Nanobody variants against an Acinetobacter family 2 glycosyl transferase

A phenylalanine on the C-terminal strand marks the site considered here on the target, a family 2 glycosyl transferase from Acinetobacter. The binder is a 120-residue nanobody, numbered sequentially rather than by an antibody scheme. All structures and binding effects are computed, not measured.

Target sequence: MKISFCTTCKGRLWQLKKTIAHNIKQLDDECEIVLLDYKSNDGLKNYIFSEYLNELKMGKLKYFEMVHEYAYTSSYAKNVAHRLARGKVLFNLDADNFIYDGLIDELKTLTENQLFLPKLTGHYDEGCYGRIGYSRKAFYRLNGYNENIIGMKADDGDLRKRAIPLRLIPIHAQQSTTAIQNTRQQKDIYTTDNPNNTLTNPPLKMVDEWGYALVLDWQGRTFLTI

Starting nanobody: QLQLVESGGGLVQAGGSLRLSCTASGRPDAMGWFRQGPGKEREFVARIIWKGGLTYYADSVKGRFTISRDNAKNTLYLQMNSLKSEDTAVYYCAAEKERQDIGVFQIDSWGKGTRVTVSS

Predicted starting complex, target first:
């Protein structure tokens, strides 16, 4: 396994429905999508099992669901999804993002001393800021995303900042892509982000470990990420 | 699928000790203990990699519990010392028959559990 695309999803089935078929079609035999279902209530599990059972059997798509009732944060959910990935290169692929033609070829050249970042456009692209790739080794050297960060987007910025002292050399994507745009109202419906939000059931920590979770795969097998 | 049989559960006073055992029907690549307290979710306690004996512990039990194994008997142990009322739970043995990834404990088999009650 060379490349794992790590996707976390909570209440974003409407986005995933628009992207997942395209993204699976882009995969070769050395690539996988790892989908973490973070206690979705929108029928995500049933949709994946009814529409993508063959891809689950083939191992192109890996489905996991959270067992614990821990409060969602993007940093923690991404860490769990990345622990479940077997690729030598990992890539954070949000549910609303598309794998552009040529991205896999670019990622196959990534070394353990490099950090794959979005294309330099001179413009902040909100939907694409989190499209970060790294070797699995480099991600483990980073100790993943900082799970003390609760708000969205700050986790991606923190990861990029911590890569500098580790001397991970930025390389940039050759193409821009667009994400499916959320309206302000849609974001409010599907997130619990609030300036006054407090994390009210934090994940258990194991001795200096990140991404600790108990999850089930599509066959009901239990996995402990550590 | 390995068959797992736990034993050694019971009633014990706070501050006391108890030793759990779990016998596997064949050689595992890793084994561990989980527990489920009243009204709580099942949580990780400890695991051991069969080859080499590398151990991992949940923070809540580190320093009080010791996981070990007997290779010849395919038997897992949990020595529980300095027991507290919050350790009251059903304790489950878990096994990974074929280890595929060092960073993930894939649980192929569960025991039926053994009850531990810690009285004040």
């Amino acid at each position: 396994m060379k490349i794992s695309f790590c996707t976390t999803c909570k209440g974003r089935l409407w986005q995933l429905k628009k992207t997942i078929a395209h993204n699976i079609k882009q995969l070769d035999d050395e690539c996988e999508i790892v989908l973490l279902d973070y206690k979705s209530n929108d029928g995500l599990k049933n949709y994946i099992f009814s529409e993508y059972l063959n891809e689950l059997k083939m191992g192109k798509l890996k489905y996991f669901e959270m067992v614990h009732e821990y409060a969602y944060t993007s940093s923690y959910a991404k860490n769990v999804a990345h622990r479940l990935a077997r690729g030598k290169v990992l890539f954070n692929l949000d549910a609303d993002n598309f794998i552009y033609d040529g991205l896999i070829d670019e990622l196959k050249t990534l070394t353990e001393n490099q950090l794959f970042l979005p294309k330099l456009t001179g413009h902040y692209d909100e939907g694409c800021y989190g499209r970060i790739g790294y070797s699995r080794k480099a991600f483990y050297r980073l100790n993943g995303y900082n799970e003390n960060i609760i708000g969205m987007k700050a986790d991606d910025g923190d990861l990029r900042k911590r890569a500098i002292p580790l001397r991970l050399i930025p390389i940039h994507a050759q193409q821009s892509t667009t994400a499916i745009q959320n309206t302000r109202q849609q974001k409010d419906i599907y997130t619990t982000d609030n300036p006054n939000n407090t994390l009210t059931n934090p994940p258990l920590k194991m001795v200096d470990e990140w991404g600790y979770a108990l999850v089930l795969d599509w066959q009901g097998r239990t996995f402990l990420t550590i | 699928q390995l068959q797992l049989v736990e034993s050694g559960g019971g009633l014990v006073q706070a501050g006391g000790s108890l030793r759990l055992s779990c016998t596997a029907s064949g050689r595992p690549d890793a084994m561990g203990w989980f527990r489920q307290g009243p009204g709580k979710e099942r949580e990780f306690v400890a695991r051991i990699i069969w080859k080499g004996g590398l151990t991992y512990y949940a923070d809540s039990v580190k320093g009080r519990f010791t996981i070990s194994r007997d290779n010849a008997k395919n038997t897992l142990y949990l020595q529980m010392n300095s027991l507290k009322s919050e350790d009251t739970a059903v304790y489950y043995c878990a096994a990974e028959k074929e280890r595929q990834d060092i960073g993930v404990f894939q649980i192929d088999s569960w025991g039926k559990g053994t009850r531990v009650t810690v009285s004040s």

In the starting model, binder Gly103, Phe105 and Ile107, in the CDR3 loop, form backbone hydrogen bonds with target Ile226, Leu224 and Thr222, respectively. The intervening Val104 and Gln106 rest against target Phe223. Each trial alters the parent, meaning the best nanobody so far.

Trial 1 changes isoleucine 107 to glutamine, and the computed result is much weaker binding. The parent's isoleucine lies against target Thr222, whereas the variant has no reliable pose. Glutamine offers the same backbone groups, so the loss probably stems from replacing a branched, nonpolar side chain with a flexible, polar one.

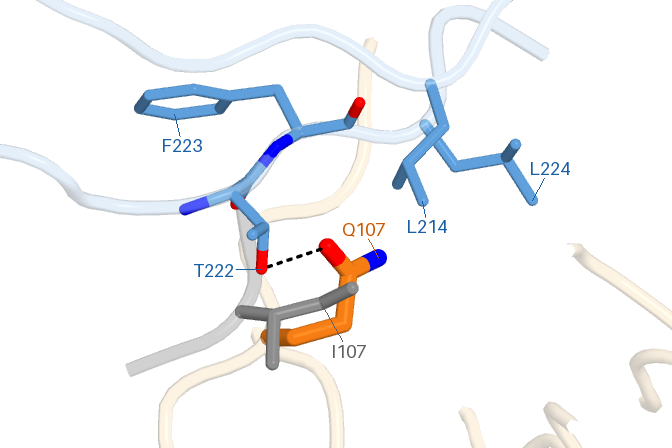
Isoleucine 107 to glutamine, with the old side chain gray, the new one orange, and target Leu214, Thr222, Phe223 and Leu224 blue. In every panel, a dashed line is a polar contact in that particular model; the text counts only contacts that most of the models share.

Trial 2 combines phenylalanine 105 to tyrosine with glutamine 106 to phenylalanine, and its predicted effect is to reduce binding sharply. The original side chains contact target Leu224 and Phe223, respectively. The variant cannot be placed with confidence, and neither substitution can be blamed individually.

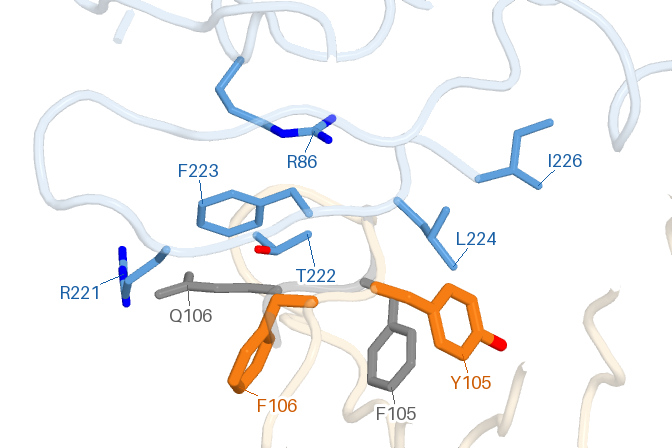
Phenylalanine 105 to tyrosine and glutamine 106 to phenylalanine, near target Phe223 and Leu224.

In trial 3, phenylalanine 105 to lysine and isoleucine 107 to asparagine make the nanobody a far poorer predicted binder than the parent. Nonpolar groups that met target Leu224 and Thr222 become charged or polar, and no dependable complex emerges. The cost of removing water from such groups may contribute.

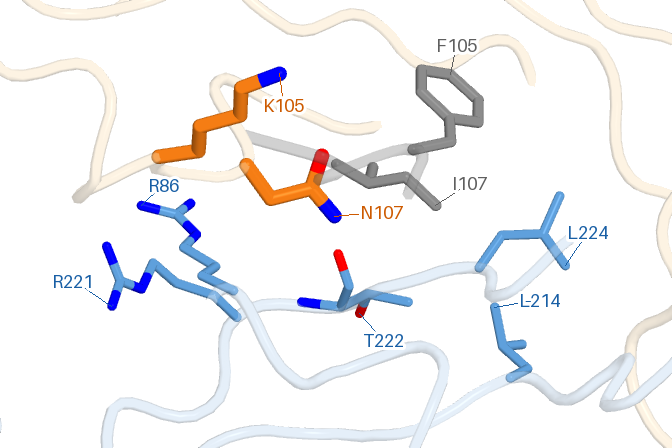
Phenylalanine 105 to lysine and isoleucine 107 to asparagine, overlaid on the parent's pose near target Thr222 and Leu224.

The trial 4 variant, glycine 103 to tyrosine with phenylalanine 105 to valine, underperforms the parent in modelled binding. Both positions keep their backbone hydrogen bonds, and Val105 still touches target Leu224. Binder Tyr103 reaches target Arg83 and Tyr140, and binder Gln106 gains target Arg221, but binder Phe44 loses target Leu224. The added contacts may not repay poorer packing around that leucine or the loss of glycine's backbone freedom.

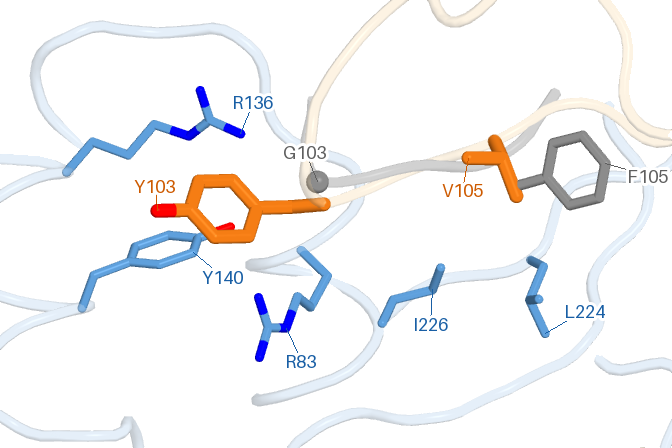
Glycine 103 to tyrosine and phenylalanine 105 to valine, with target Arg83, Tyr140, Leu224 and Ile226.

For predicted binding, isoleucine 107 to serine in trial 5 is strongly detrimental. The binder's placement becomes uncertain, plausibly because a small hydroxyl side chain cannot supply the nonpolar surface that isoleucine presents to target Thr222.

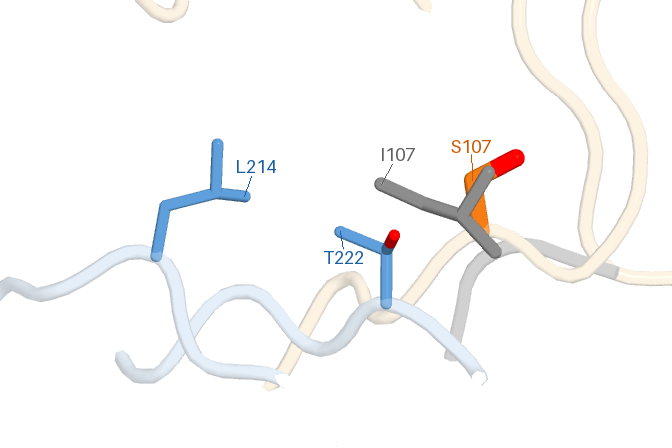
Isoleucine 107 to serine, overlaid on the parent's pose beside target Leu214 and Thr222.

Trial 6 pairs glycine 103 to tryptophan with glutamine 106 to arginine, and the prediction is far worse. In the parent these positions bond to the backbone of target Ile226 and lean on target Phe223; the variant has no settled pose. Added bulk or a positive charge near target Arg221 could be responsible.

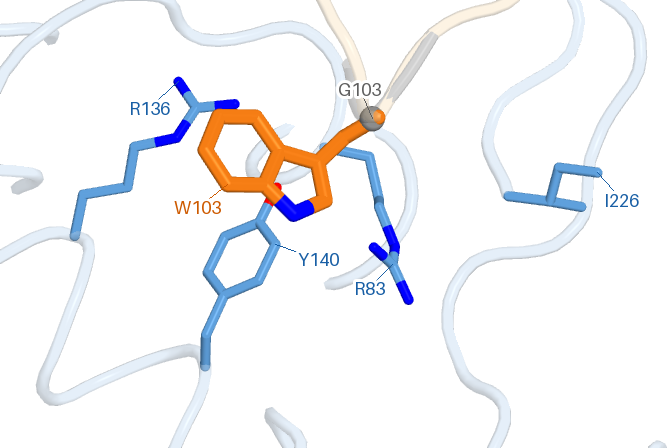
Glycine 103 to tryptophan, with target Arg83, Arg136, Tyr140 and Ile226.

For trial 7, arginine 47 to serine with glycine 103 to valine, the computation gives much weaker binding. Both original residues engage target Ile226, the arginine by packing and the glycine through its backbone. Their replacement may loosen the hold on the target's C-terminus, though the resulting model is too uncertain to confirm this.

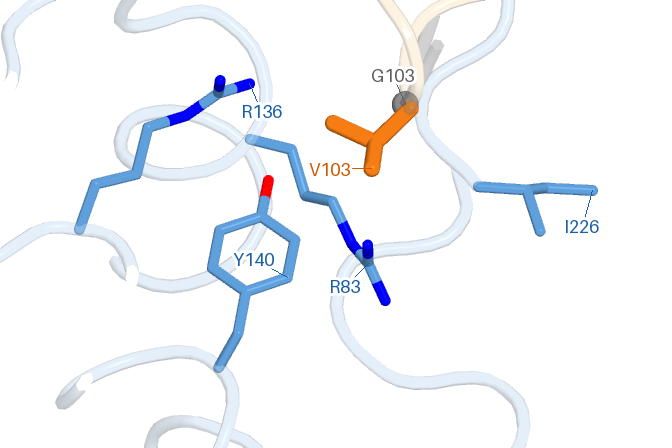
Glycine 103 to valine, with target Arg83, Arg136, Tyr140 and Ile226.

Trial 8 introduces tyrosine 56 to tryptophan and isoleucine 107 to tyrosine, which together are expected to reduce binding greatly. The parent's Tyr56 only grazes target Met206, while its Ile107 sits against target Thr222. No credible pose results, and although earlier trials cast suspicion on position 107, its effect is not isolated here.

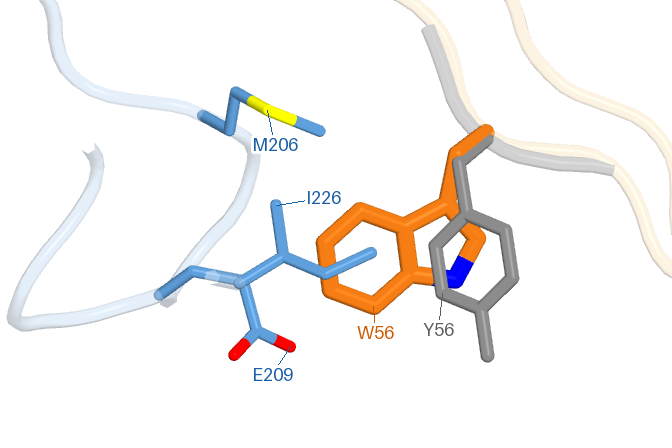
Tyrosine 56 to tryptophan, overlaid on the parent's pose near target Met206, Glu209 and Ile226.

Relative to the parent, isoleucine 107 to asparagine in trial 9 makes a much poorer predicted binder. The packing against target Thr222 gives way to an unresolved interface. Asparagine is only somewhat smaller than isoleucine, suggesting that polarity and shape matter as well as size.

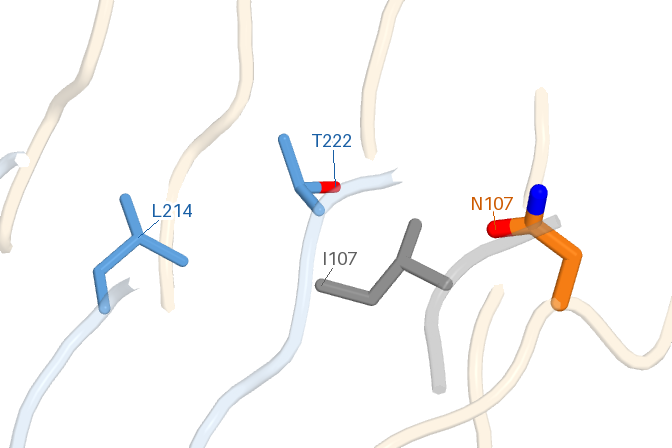
Isoleucine 107 to asparagine, beside target Leu214 and Thr222.

The trial 10 variant, glutamine 106 to glycine, falls plainly short of the parent in computed binding. It removes the side chain lying on target Phe223 and leaves the pose in doubt. Glycine may also make this strand-like segment harder to order.

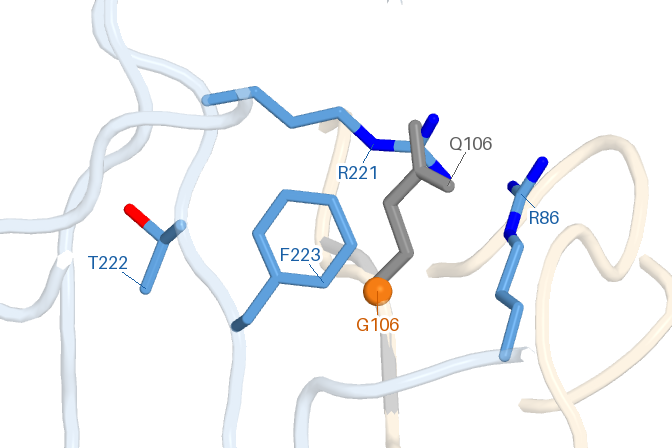
Glutamine 106 to glycine, with target Arg86, Arg221, Thr222 and Phe223.

In trial 11, phenylalanine 105 to histidine with isoleucine 107 to tyrosine is highly detrimental to modelled binding. No trustworthy arrangement replaces the parent's contacts with target Leu224 and Thr222. Histidine is more polar than phenylalanine and tyrosine bulkier than isoleucine, so either could fit poorly.

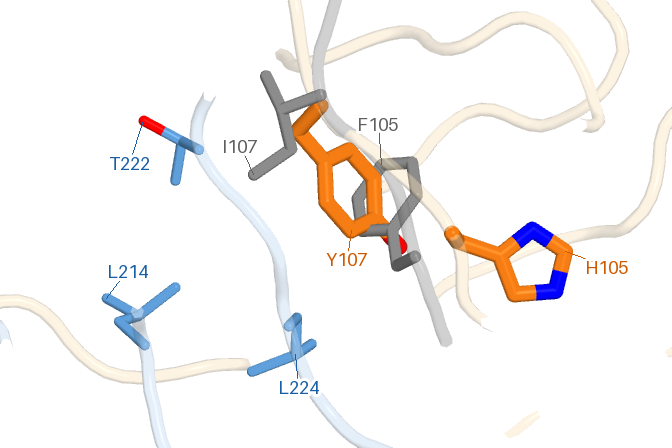
Phenylalanine 105 to histidine and isoleucine 107 to tyrosine, near target Leu214, Thr222 and Leu224.

Trial 12 joins phenylalanine 105 to asparagine with glutamine 106 to glycine, and the computed verdict is far worse. The side chains that covered target Leu224 and Phe223 are gone, and the complex is poorly defined. The drop exceeds that for Gly106 alone, suggesting a further cost from losing the ring at 105.

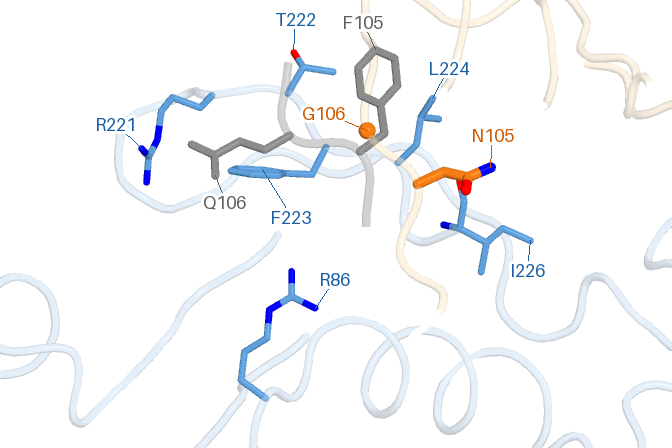
Phenylalanine 105 to asparagine and glutamine 106 to glycine, near target Phe223 and Leu224.

Trial 13 changes aspartate 101 to proline and phenylalanine 105 to tyrosine, and much tighter binding is computed. This variant becomes the parent. Whereas Asp101 only brushes target Arg86 and Arg136, Pro101 nestles against both, along with target Leu84 and Ala85. Binder Tyr105 keeps the backbone bond to target Leu224 but no longer packs against it, while binder Ile107 now does. Binder Glu41 loses its hydrogen bonds to target His68 and Glu69 and its packing against the histidine.

Proline may stiffen the loop while fitting against the leucine and the nonpolar stems of the arginines, although neither substitution is tested alone. Tyrosine at 105, also present in trial 2, is evidently acceptable in this setting.

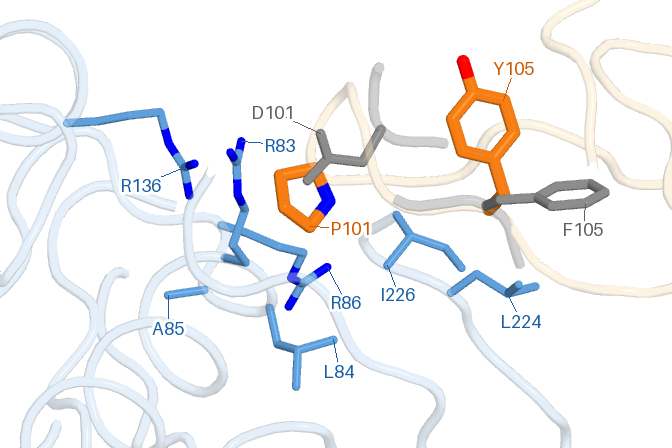
Aspartate 101 to proline and phenylalanine 105 to tyrosine, with target Leu84, Ala85, Arg86, Arg136 and Leu224.

Trial 14 applies isoleucine 107 to glutamine to the new parent, and the predicted effect is a large reduction in binding. Here isoleucine contacts both Thr222 and Leu224 of the target, and without it no convincing pose is found. The gains of trial 13 apparently cannot offset a polar side chain at this position.

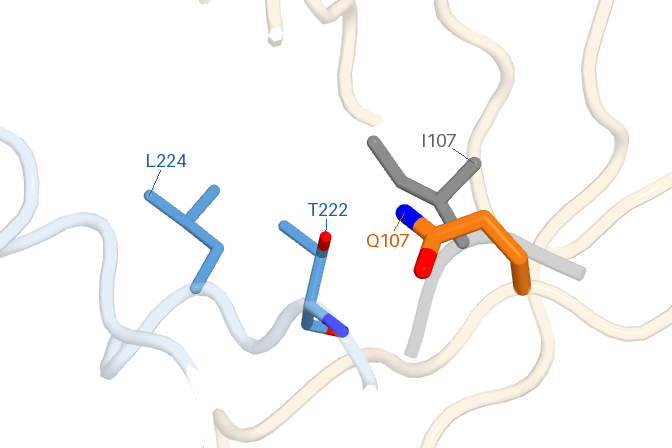
Isoleucine 107 to glutamine, beside target Thr222 and Leu224.

In trial 15, glycine 103 to alanine and tyrosine 105 to histidine make a far poorer predicted binder. The parent's Gly103 lightly touches target Leu224 and Thr225, and its Tyr105 bonds to the Leu224 backbone; the variant's geometry is uncertain. Even a methyl group at 103 might disturb the loop, but histidine could equally be the cause.

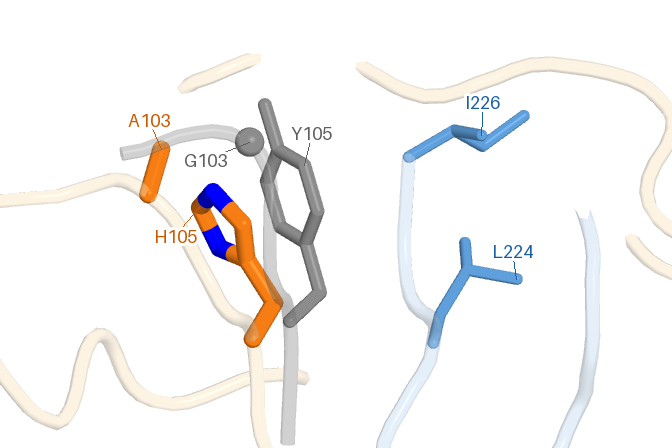
Glycine 103 to alanine and tyrosine 105 to histidine, near target Leu224 and Ile226.

The trial 16 variant, leucine 54 to serine in CDR2, outperforms the parent in predicted binding and is carried forward. Neither side chain makes a lasting contact with the target. Elsewhere, binder Phe44 regains the packing against target Tyr212 seen in the starting model, but the contacts do not explain how position 54 helps.

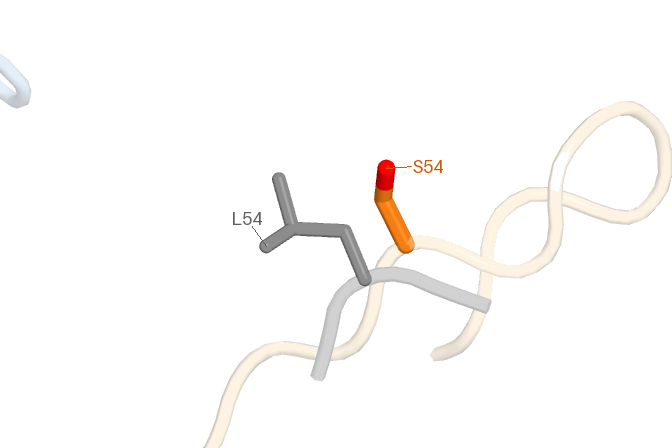
Leucine 54 to serine, with no target residue near enough to be drawn.

The best design of the series carries leucine 54 to serine, aspartate 101 to proline and phenylalanine 105 to tyrosine. Its interface is confidently modelled, and its predicted binding is far better than that of the starting nanobody.

Final nanobody: QLQLVESGGGLVQAGGSLRLSCTASGRPDAMGWFRQGPGKEREFVARIIWKGGSTYYADSVKGRFTISRDNAKNTLYLQMNSLKSEDTAVYYCAAEKERQPIGVYQIDSWGKGTRVTVSS

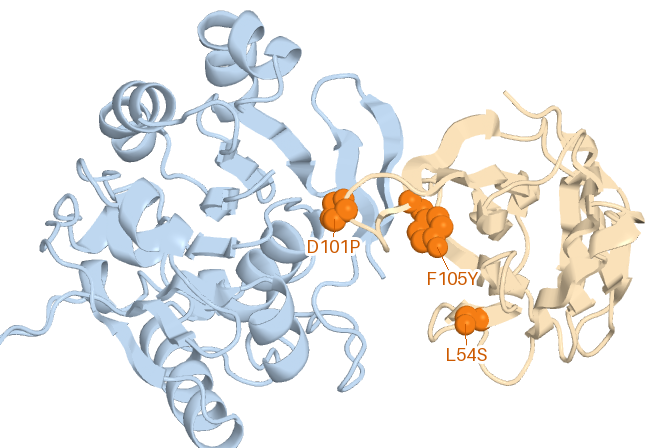
The whole final complex, with the target pale blue, the binder pale orange and the side chains that differ from the start as orange spheres.

Against this target, the predictions favor a CDR3 that pairs its backbone with target Thr222, Leu224 and Ile226 through binder positions 107, 105 and 103. They favor branched, nonpolar isoleucine at 107, phenylalanine or tyrosine at 105, and glycine at 103, although 103 and 105 are only ever varied alongside other positions. Side chains at binder 104 and 106, here valine and glutamine, cover target Phe223, and Pro101, favored together with Tyr105, fits the target patch around Leu84, Arg86 and Arg136. Outside the loop, the aromatic binder residues Phe34 and Phe44 meet target Leu214 and Tyr212, while binder Arg47 and Tyr56 meet target Leu224 and Ile226.

The predictions most clearly disfavor polar residues at 107 and also argue against glycine at 106. On the weaker evidence of paired substitutions, they discourage adding a side chain at 103 or placing a smaller or charged one at 105.